Client: The target is a glutathione S-transferase domain from Pseudomonadota.

Target sequence: MTHIPYELFGARTGNCIRVAIAFEEAGLPYTIRLVDMKQKEHQSAEFMALNPSGKVPVMIDRSRGPEHAPLVLTQSNAILYHLADLAPERLLGSRESRPRAHERFFFFLTDVILPSHAAFWLRTEDSANVARRILNDRAMHAIRLAERFASENAFLGGDTFGLADIAAVTIVHAYERELEWDALPALRRWYEAAMKRPSVARGMRAFDD

Starting minibinder sequence: RPKTPADLVEDEDLKKLNLDLLEAIIDDIAEEAKRRALGSAQPREEIASIERAAERFKREFGPLDADDQRRVLMMLNI

A model of the two together, with the target as the first chain:
Amino acid sequence: MTHIPYELFGARTGNCIRVAIAFEEAGLPYTIRLVDMKQKEHQSAEFMALNPSGKVPVMIDRSRGPEHAPLVLTQSNAILYHLADLAPERLLGSRESRPRAHERFFFFLTDVILPSHAAFWLRTEDSANVARRILNDRAMHAIRLAERFASENAFLGGDTFGLADIAAVTIVHAYERELEWDALPALRRWYEAAMKRPSVARGMRAFDD
Amino acid sequence: RPKTPADLVEDEDLKKLNLDLLEAIIDDIAEEAKRRALGSAQPREEIASIERAAERFKREFGPLDADDQRRVLMMLNI
Repeated sequence: MTHIPYELFGARTGNCIRVAIAFEEAGLPYTIRLVDMKQKEHQSAEFMALNPSGKVPVMIDRSRGPEHAPLVLTQSNAILYHLADLAPERLLGSRESRPRAHERFFFFLTDVILPSHAAFWLRTEDSANVARRILNDRAMHAIRLAERFASENAFLGGDTFGLADIAAVTIVHAYERELEWDALPALRRWYEAAMKRPSVARGMRAFDD
Repeated sequence: RPKTPADLVEDEDLKKLNLDLLEAIIDDIAEEAKRRALGSAQPREEIASIERAAERFKREFGPLDADDQRRVLMMLNI
């Protein structure tokens, strides 16, 4: 009978978890396909046929039915945009708030997640400790600027939880023990509310099997 | 809430999943970096440095509790 039309291939990384949270917030049914990176499944011929870069996540969208070739998407942010096109009210909010929702989503991608990811890659270089610290400090500085965002609206991109909050919650969680929360009361209130959402809880554990 | 024996078993299961994934990722990164180091001015020294950094990372990561391991994995844009 009815089949679940979305498959999400991934592992317990920030990119994969953000896509799972977006599926949960969108109310779209999906199947998790765990990629065993320890056994190098991401480098297998089967997986490389889906994504030649060997990276996760990968999503297969069969929602157009068996008469259509499935849509195979790589790049977690492209998958997030695709889900937002499918469920704009749940992931972007009102038409009026969407420019702000996009602005804040990209802010977290470029000013927080990117430098944090670069700092992580530099962990394999002994001579890069200063650069790694600078990049982590830049990410935390950008997170502190989101105090203003959380003070302006109920959520970071507007009145409803959406893509900006999905990007923010995972990376703010990564820095949770390093942030000086007493100086960030609006962000703390936002973070505690975000972490209590059932969609966030389910997304965070989506790859735990 | 205080941890129970069942909580501790669950933590060890999650730590295994986190460790398996992080080791795979670090090994991929180290393999890529070592391939690039072959073209450097001092490839043996750079390869040894890369191996030391990868081993230090794994040694520091394993003792973290499952929640802190998850926080590290959240930094990954992979």

Consultant: The structures and binding effects here are all computed predictions, not measurements.

Client: For the first trial, give a verdict on binder Ile78 to Thr: tighter, looser or the same?

Consultant: Tighter, by prediction. At the binder's tail end, isoleucine rests against target His117 and hydrogen-bonds through its backbone to Thr13. Threonine only grazes target Thr13, Asn15, Lys55 and Val56, so the contacts don't explain the gain. Thr78 joins the running best.

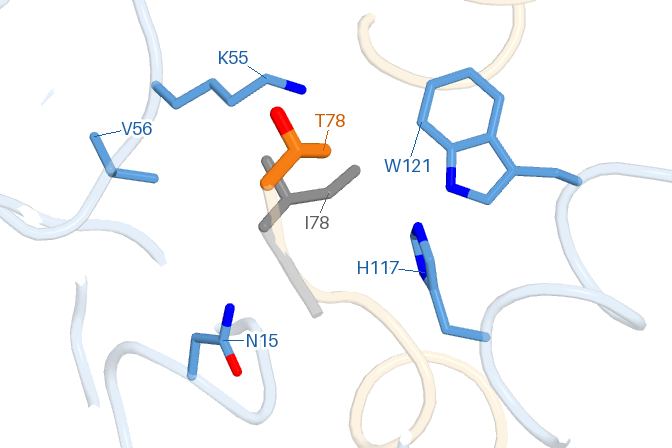
Ile78 to Thr, old side chain gray and new orange, with target Asn15, Lys55, Val56 and His117 in blue. The close-ups each come from a single predicted structure, whose polar contacts are dashed; the text counts only contacts that most of the models share.

Client: Are Leu17 to Arg, Arg70 to Thr and Asn77 to His together neutral for binding?

Consultant: No, they are predicted to be very detrimental, leaving no reliable bound arrangement. In the running best, Leu17 touches target Asp208, Arg70 forms a salt bridge with it, and Asn77 hydrogen-bonds to target Asn15 and His117. Threonine cannot keep that bridge, but no single replacement can be blamed.

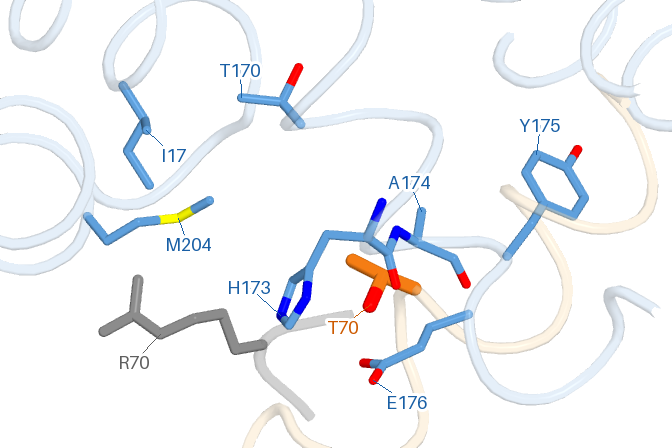
Arg70 to Thr, overlaid on the earlier pose near target His173 and Met204.

Client: Is the Met74 to Leu variant a stronger binder than the running best?

Consultant: No, it is modelled as far weaker, with its placement uncertain. Met74, on helix 3, nestles among target Ile17, Thr170, Ala174 and Met204. Leucine is also hydrophobic but shorter and branched, and may fit poorly with the binder's tail as it stands.

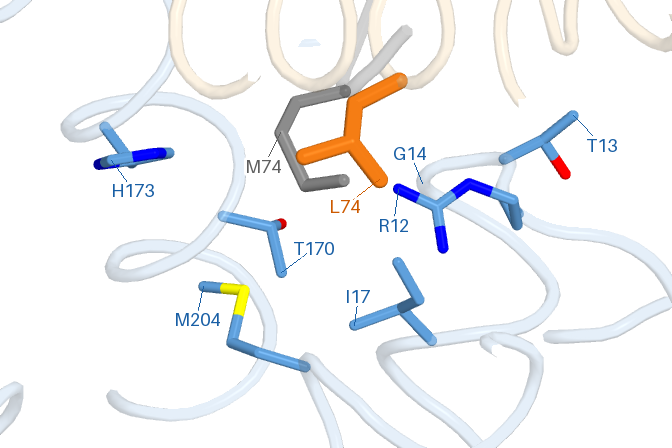
Met74 to Leu, overlaid on the earlier pose near target Ile17, Thr170 and Met204.

Client: Should Leu76 to Asn bind worse than the running best?

Consultant: Yes, much worse in the prediction, which finds no dependable pose. Leu76, in the tail, lies against target Thr13 and Phe120 while its backbone pairs with Gly14 and Asn15. A polar amide probably suits the aromatic neighbour less than a nonpolar side chain does.

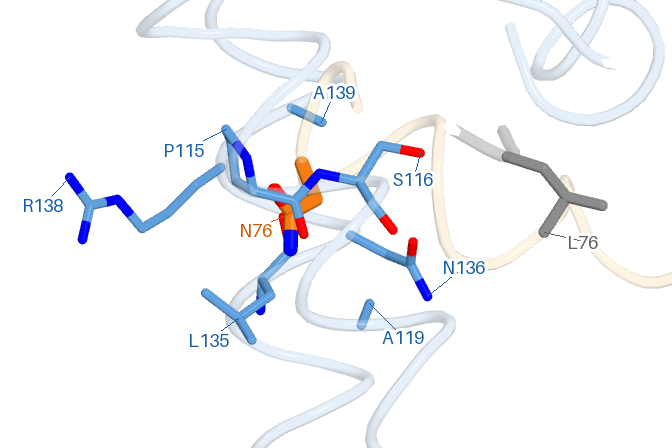
Leu76 to Asn, overlaid on the earlier pose with target Ser116, Ala119 and Leu135.

Client: What is the verdict on Ile50 to Lys?

Consultant: Predicted binding is much looser, without a trustworthy pose. Ile50, on helix 2, only brushes target Thr124, so the contacts don't account for this. A charge here might disturb the binder's own fold.

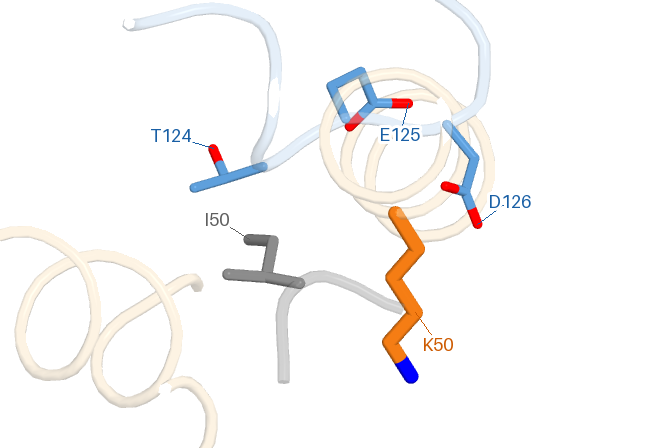
Ile50 to Lys, overlaid on the earlier pose near target Thr124, Glu125 and Asp126.

Client: Is Leu73 to Phe a neutral replacement?

Consultant: No, it is computed to be highly detrimental, and the complex is uncertain. Leu73, on helix 3, makes a backbone hydrogen bond with target Gly14. Phenylalanine has the same backbone, so crowding by its ring is a plausible cause.

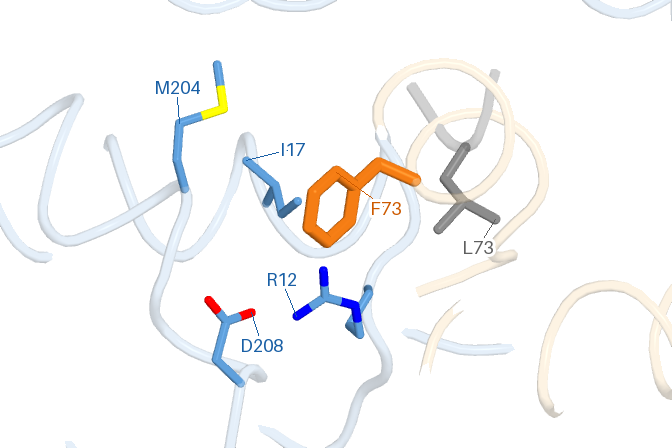
Leu73 to Phe, overlaid on the earlier pose near target Arg12, Ile17 and Met204.

Client: Does Asp68 to Ile make a stronger binder?

Consultant: No, a far weaker one is predicted, with no settled placement. Asp68, on helix 3, forms a salt bridge with target Arg177. Isoleucine cannot pair with that positive charge, which likely explains the loss.

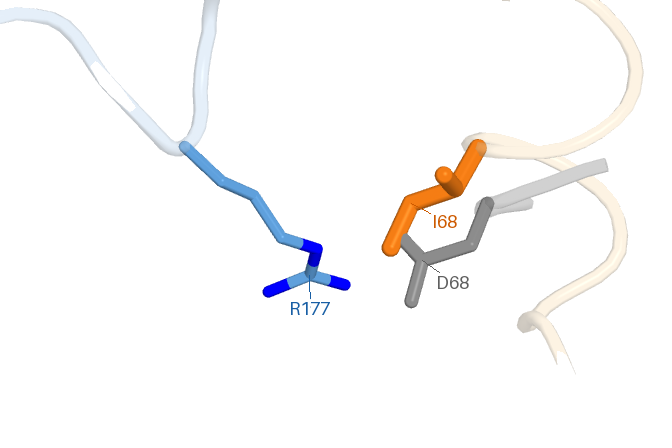
Asp68 to Ile, overlaid on the earlier pose beside target Arg177.

Client: Should we expect worse binding from Ala24 to Glu, Asp28 to Gln and Met74 to Leu?

Consultant: Yes, far worse by prediction, and no convincing pose emerges. On helix 1, Ala24 touches target Met37, while Asp28 pairs with target Lys40 and hydrogen-bonds to His42 and Gln43. Both sites could suffer, but Leu74 alone already does badly in this background.

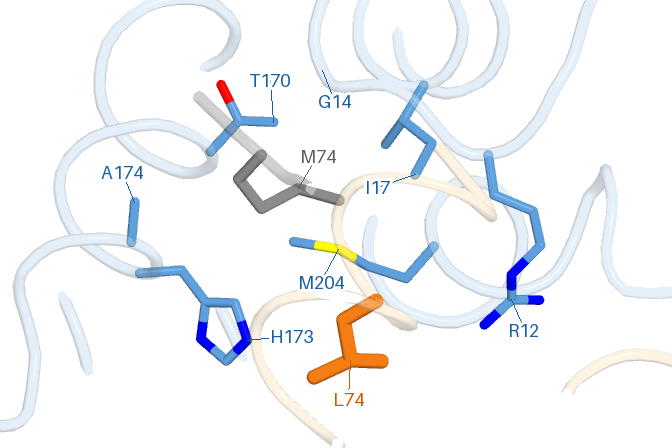
Met74 to Leu, overlaid on the earlier pose near target Ile17, Thr170 and Ala174.

Client: Tighter, looser or the same for Ile50 to Leu, Arg56 to Tyr and Met75 to Asp?

Consultant: Much looser, as modelled, with the pose unresolved. The variant gives up Arg56's salt bridge to target Asp126 and puts a charge where Met75 meets target Ala174 and Tyr175. Either could be costly, but the trial doesn't separate the three replacements.

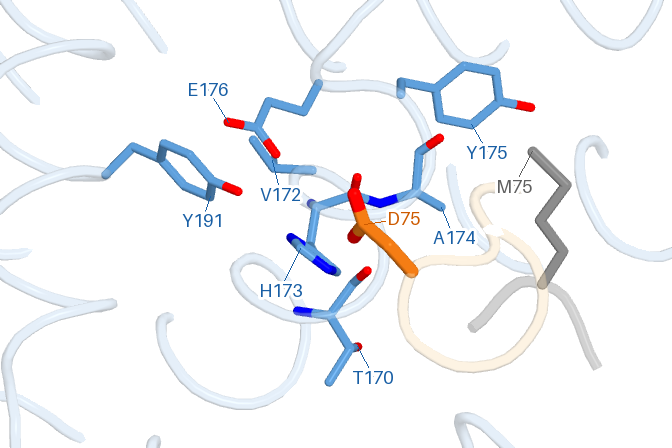
Met75 to Asp, overlaid on the earlier pose near target Ala174 and Tyr175.

Client: Is Arg70 to Lys neutral?

Consultant: No, the predicted harm is large, and no reliable complex appears. From helix 3, Arg70 bridges to target Asp208 and hydrogen-bonds to the backbone of Met204. Lysine keeps the charge, suggesting that arginine's reach and multiple hydrogen-bond donors matter.

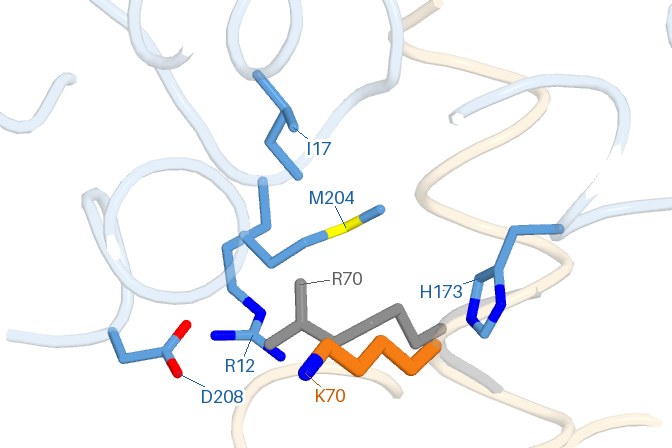
Arg70 to Lys, overlaid on the earlier pose near target Met204 and Asp208.

Client: Is the Asn77 to Pro variant stronger than the running best?

Consultant: Yes, it is predicted to be far stronger. Asparagine hydrogen-bonds to target Asn15 and His117, whereas proline sits against the rings of His117, Phe120 and Trp121. Binder Leu76 gains a backbone hydrogen bond to target His117, although binder Leu73 loses its bond to target Gly14 and binder Met74 leaves target Met204. Proline probably suits this aromatic patch and stiffens the tail. Pro77 is carried forward.

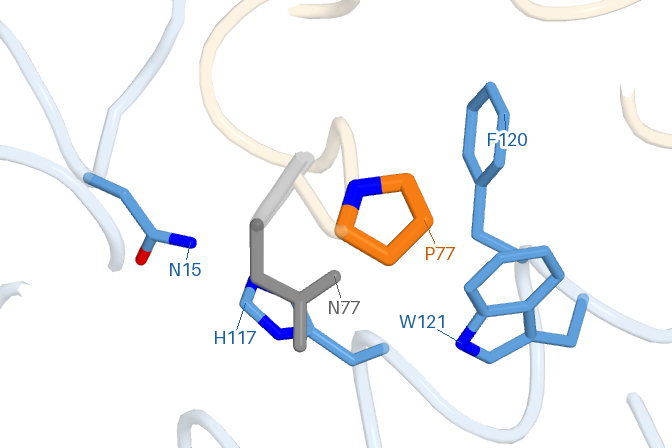
Asn77 to Pro with target Asn15, His117, Phe120 and Trp121.

Client: Should Arg56 to Thr, Phe57 to Trp and Pro77 to Ser bind worse?

Consultant: Yes, much worse is expected. Thr56 loses the salt bridge to target Asp126, and Ser77 only skims the aromatic patch. Trp57 retains contact with target Phe120 and Arg123 and adds Thr124. The losses seem to dominate, though their shares are unknown.

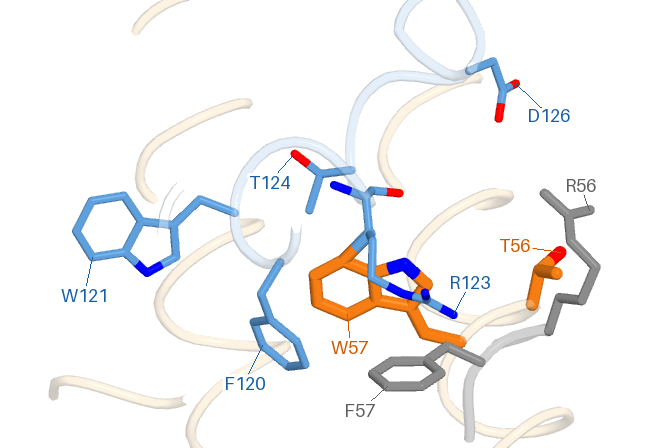
Phe57 to Trp and Arg56 to Thr with target Phe120, Arg123 and Asp126.

Client: Your verdict on Asp28 to Glu?

Consultant: About the same predicted binding. Glutamate lacks aspartate's salt bridge to target Lys40, but keeps the His42 hydrogen bond, leans on that ring and bonds to Gln43. The trade appears even, and Asp28 stays.

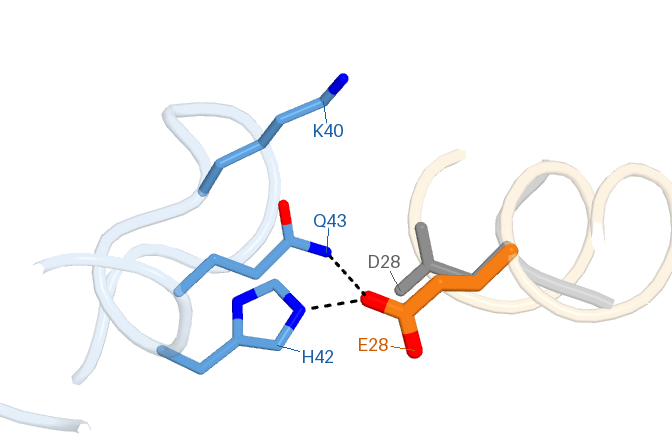
Asp28 to Glu with target Lys40, His42 and Gln43.

Client: Is combining Phe57 to Gln, Met74 to Leu and Leu76 to Ala neutral?

Consultant: No, it is predicted to be beneficial. Gln57 gives up target Phe120 but hydrogen-bonds to Arg123. Leu74 exchanges target Ile17 for His173, keeping Thr170 and Ala174. Ala76 leaves target Thr13 but still touches Phe120 and bonds through its backbone to His117. Leu74's earlier penalty thus seems to depend on its neighbours, perhaps binder positions 76 and 77. None earns individual credit, and all three enter the running best.

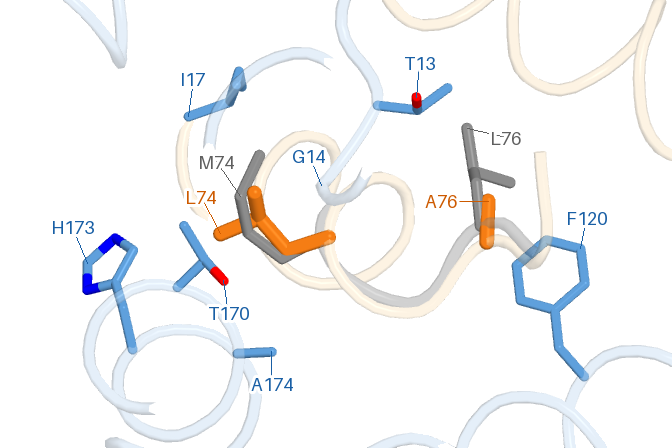
Met74 to Leu and Leu76 to Ala with target Phe120, Thr170, His173 and Ala174.

Client: Do Ala53 to Asn, Arg70 to Tyr and Arg71 to Phe give a stronger binder?

Consultant: No, it is modelled as far weaker, and the binder shifts. Asn53 loses alanine's contacts with target Thr124 and Asp126. The arginines' salt bridges to target Asp208 and Glu176 disappear; instead, Tyr70 meets target Lys55 and Phe71 grazes target Trp121. Losing both charged anchors plausibly dislodges helix 3, though no replacement is isolated.

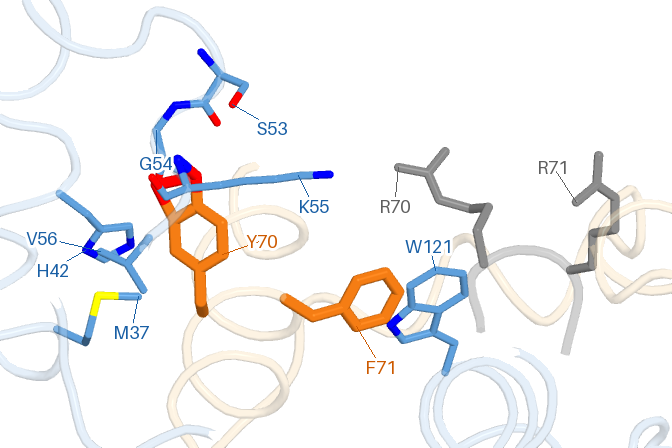
Arg70 to Tyr and Arg71 to Phe near target Lys55 and Trp121, with the old binder overlaid on the variant's pose.

Client: Should Asp68 to Glu bind worse than the running best?

Consultant: No, about the same is predicted. Glutamate preserves the salt bridge to target Arg177. Together with the isoleucine result, this suggests charge matters more than length. Asp68 stays.

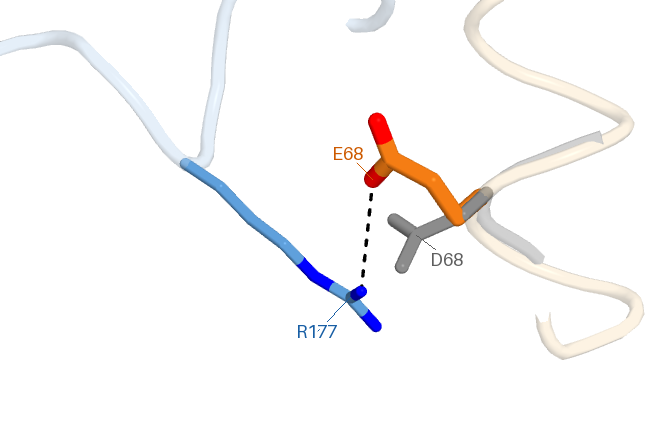
Asp68 to Glu beside target Arg177.

Client: Which design is best overall?

Consultant: The one carrying Phe57 to Gln, Met74 to Leu, Leu76 to Ala, Asn77 to Pro and Ile78 to Thr. It is predicted to bind far better than the start, with a confidently modelled interface.

Its sequence: RPKTPADLVEDEDLKKLNLDLLEAIIDDIAEEAKRRALGSAQPREEIASIERAAERQKREFGPLDADDQRRVLLMAPT

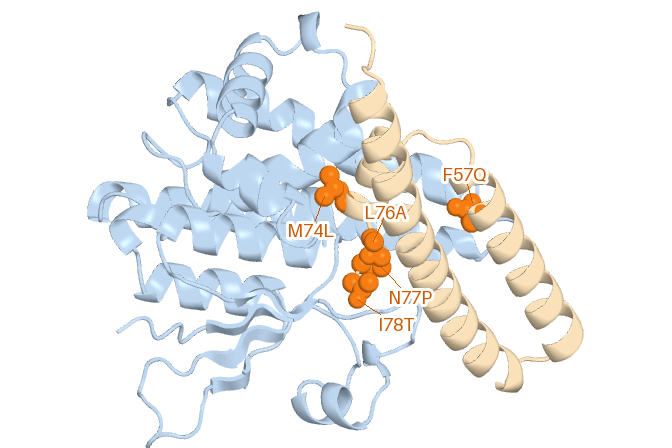
The final complex, target pale blue and binder pale orange, with side chains that differ from the start as orange spheres.

Client: What does this target want from a binder?

Consultant: The predictions favor proline at binder position 77 against target His117, Phe120 and Trp121, with nonpolar residues at binder 74 to 76. Helix 1 adds Ile25, Ile26 and Ile29 around target Phe120. They also favor an acid at binder 68 for target Arg177 and arginine at 70 for target Asp208. Arginines at 56 and 71, facing target Asp126 and Glu176, look useful too, though they change only in combinations.

They argue against lysine at binder 50 or 70, isoleucine at 68, phenylalanine at 73 and asparagine at 76. Leucine at 74 fares well only alongside other replacements, so judge it with its neighbours.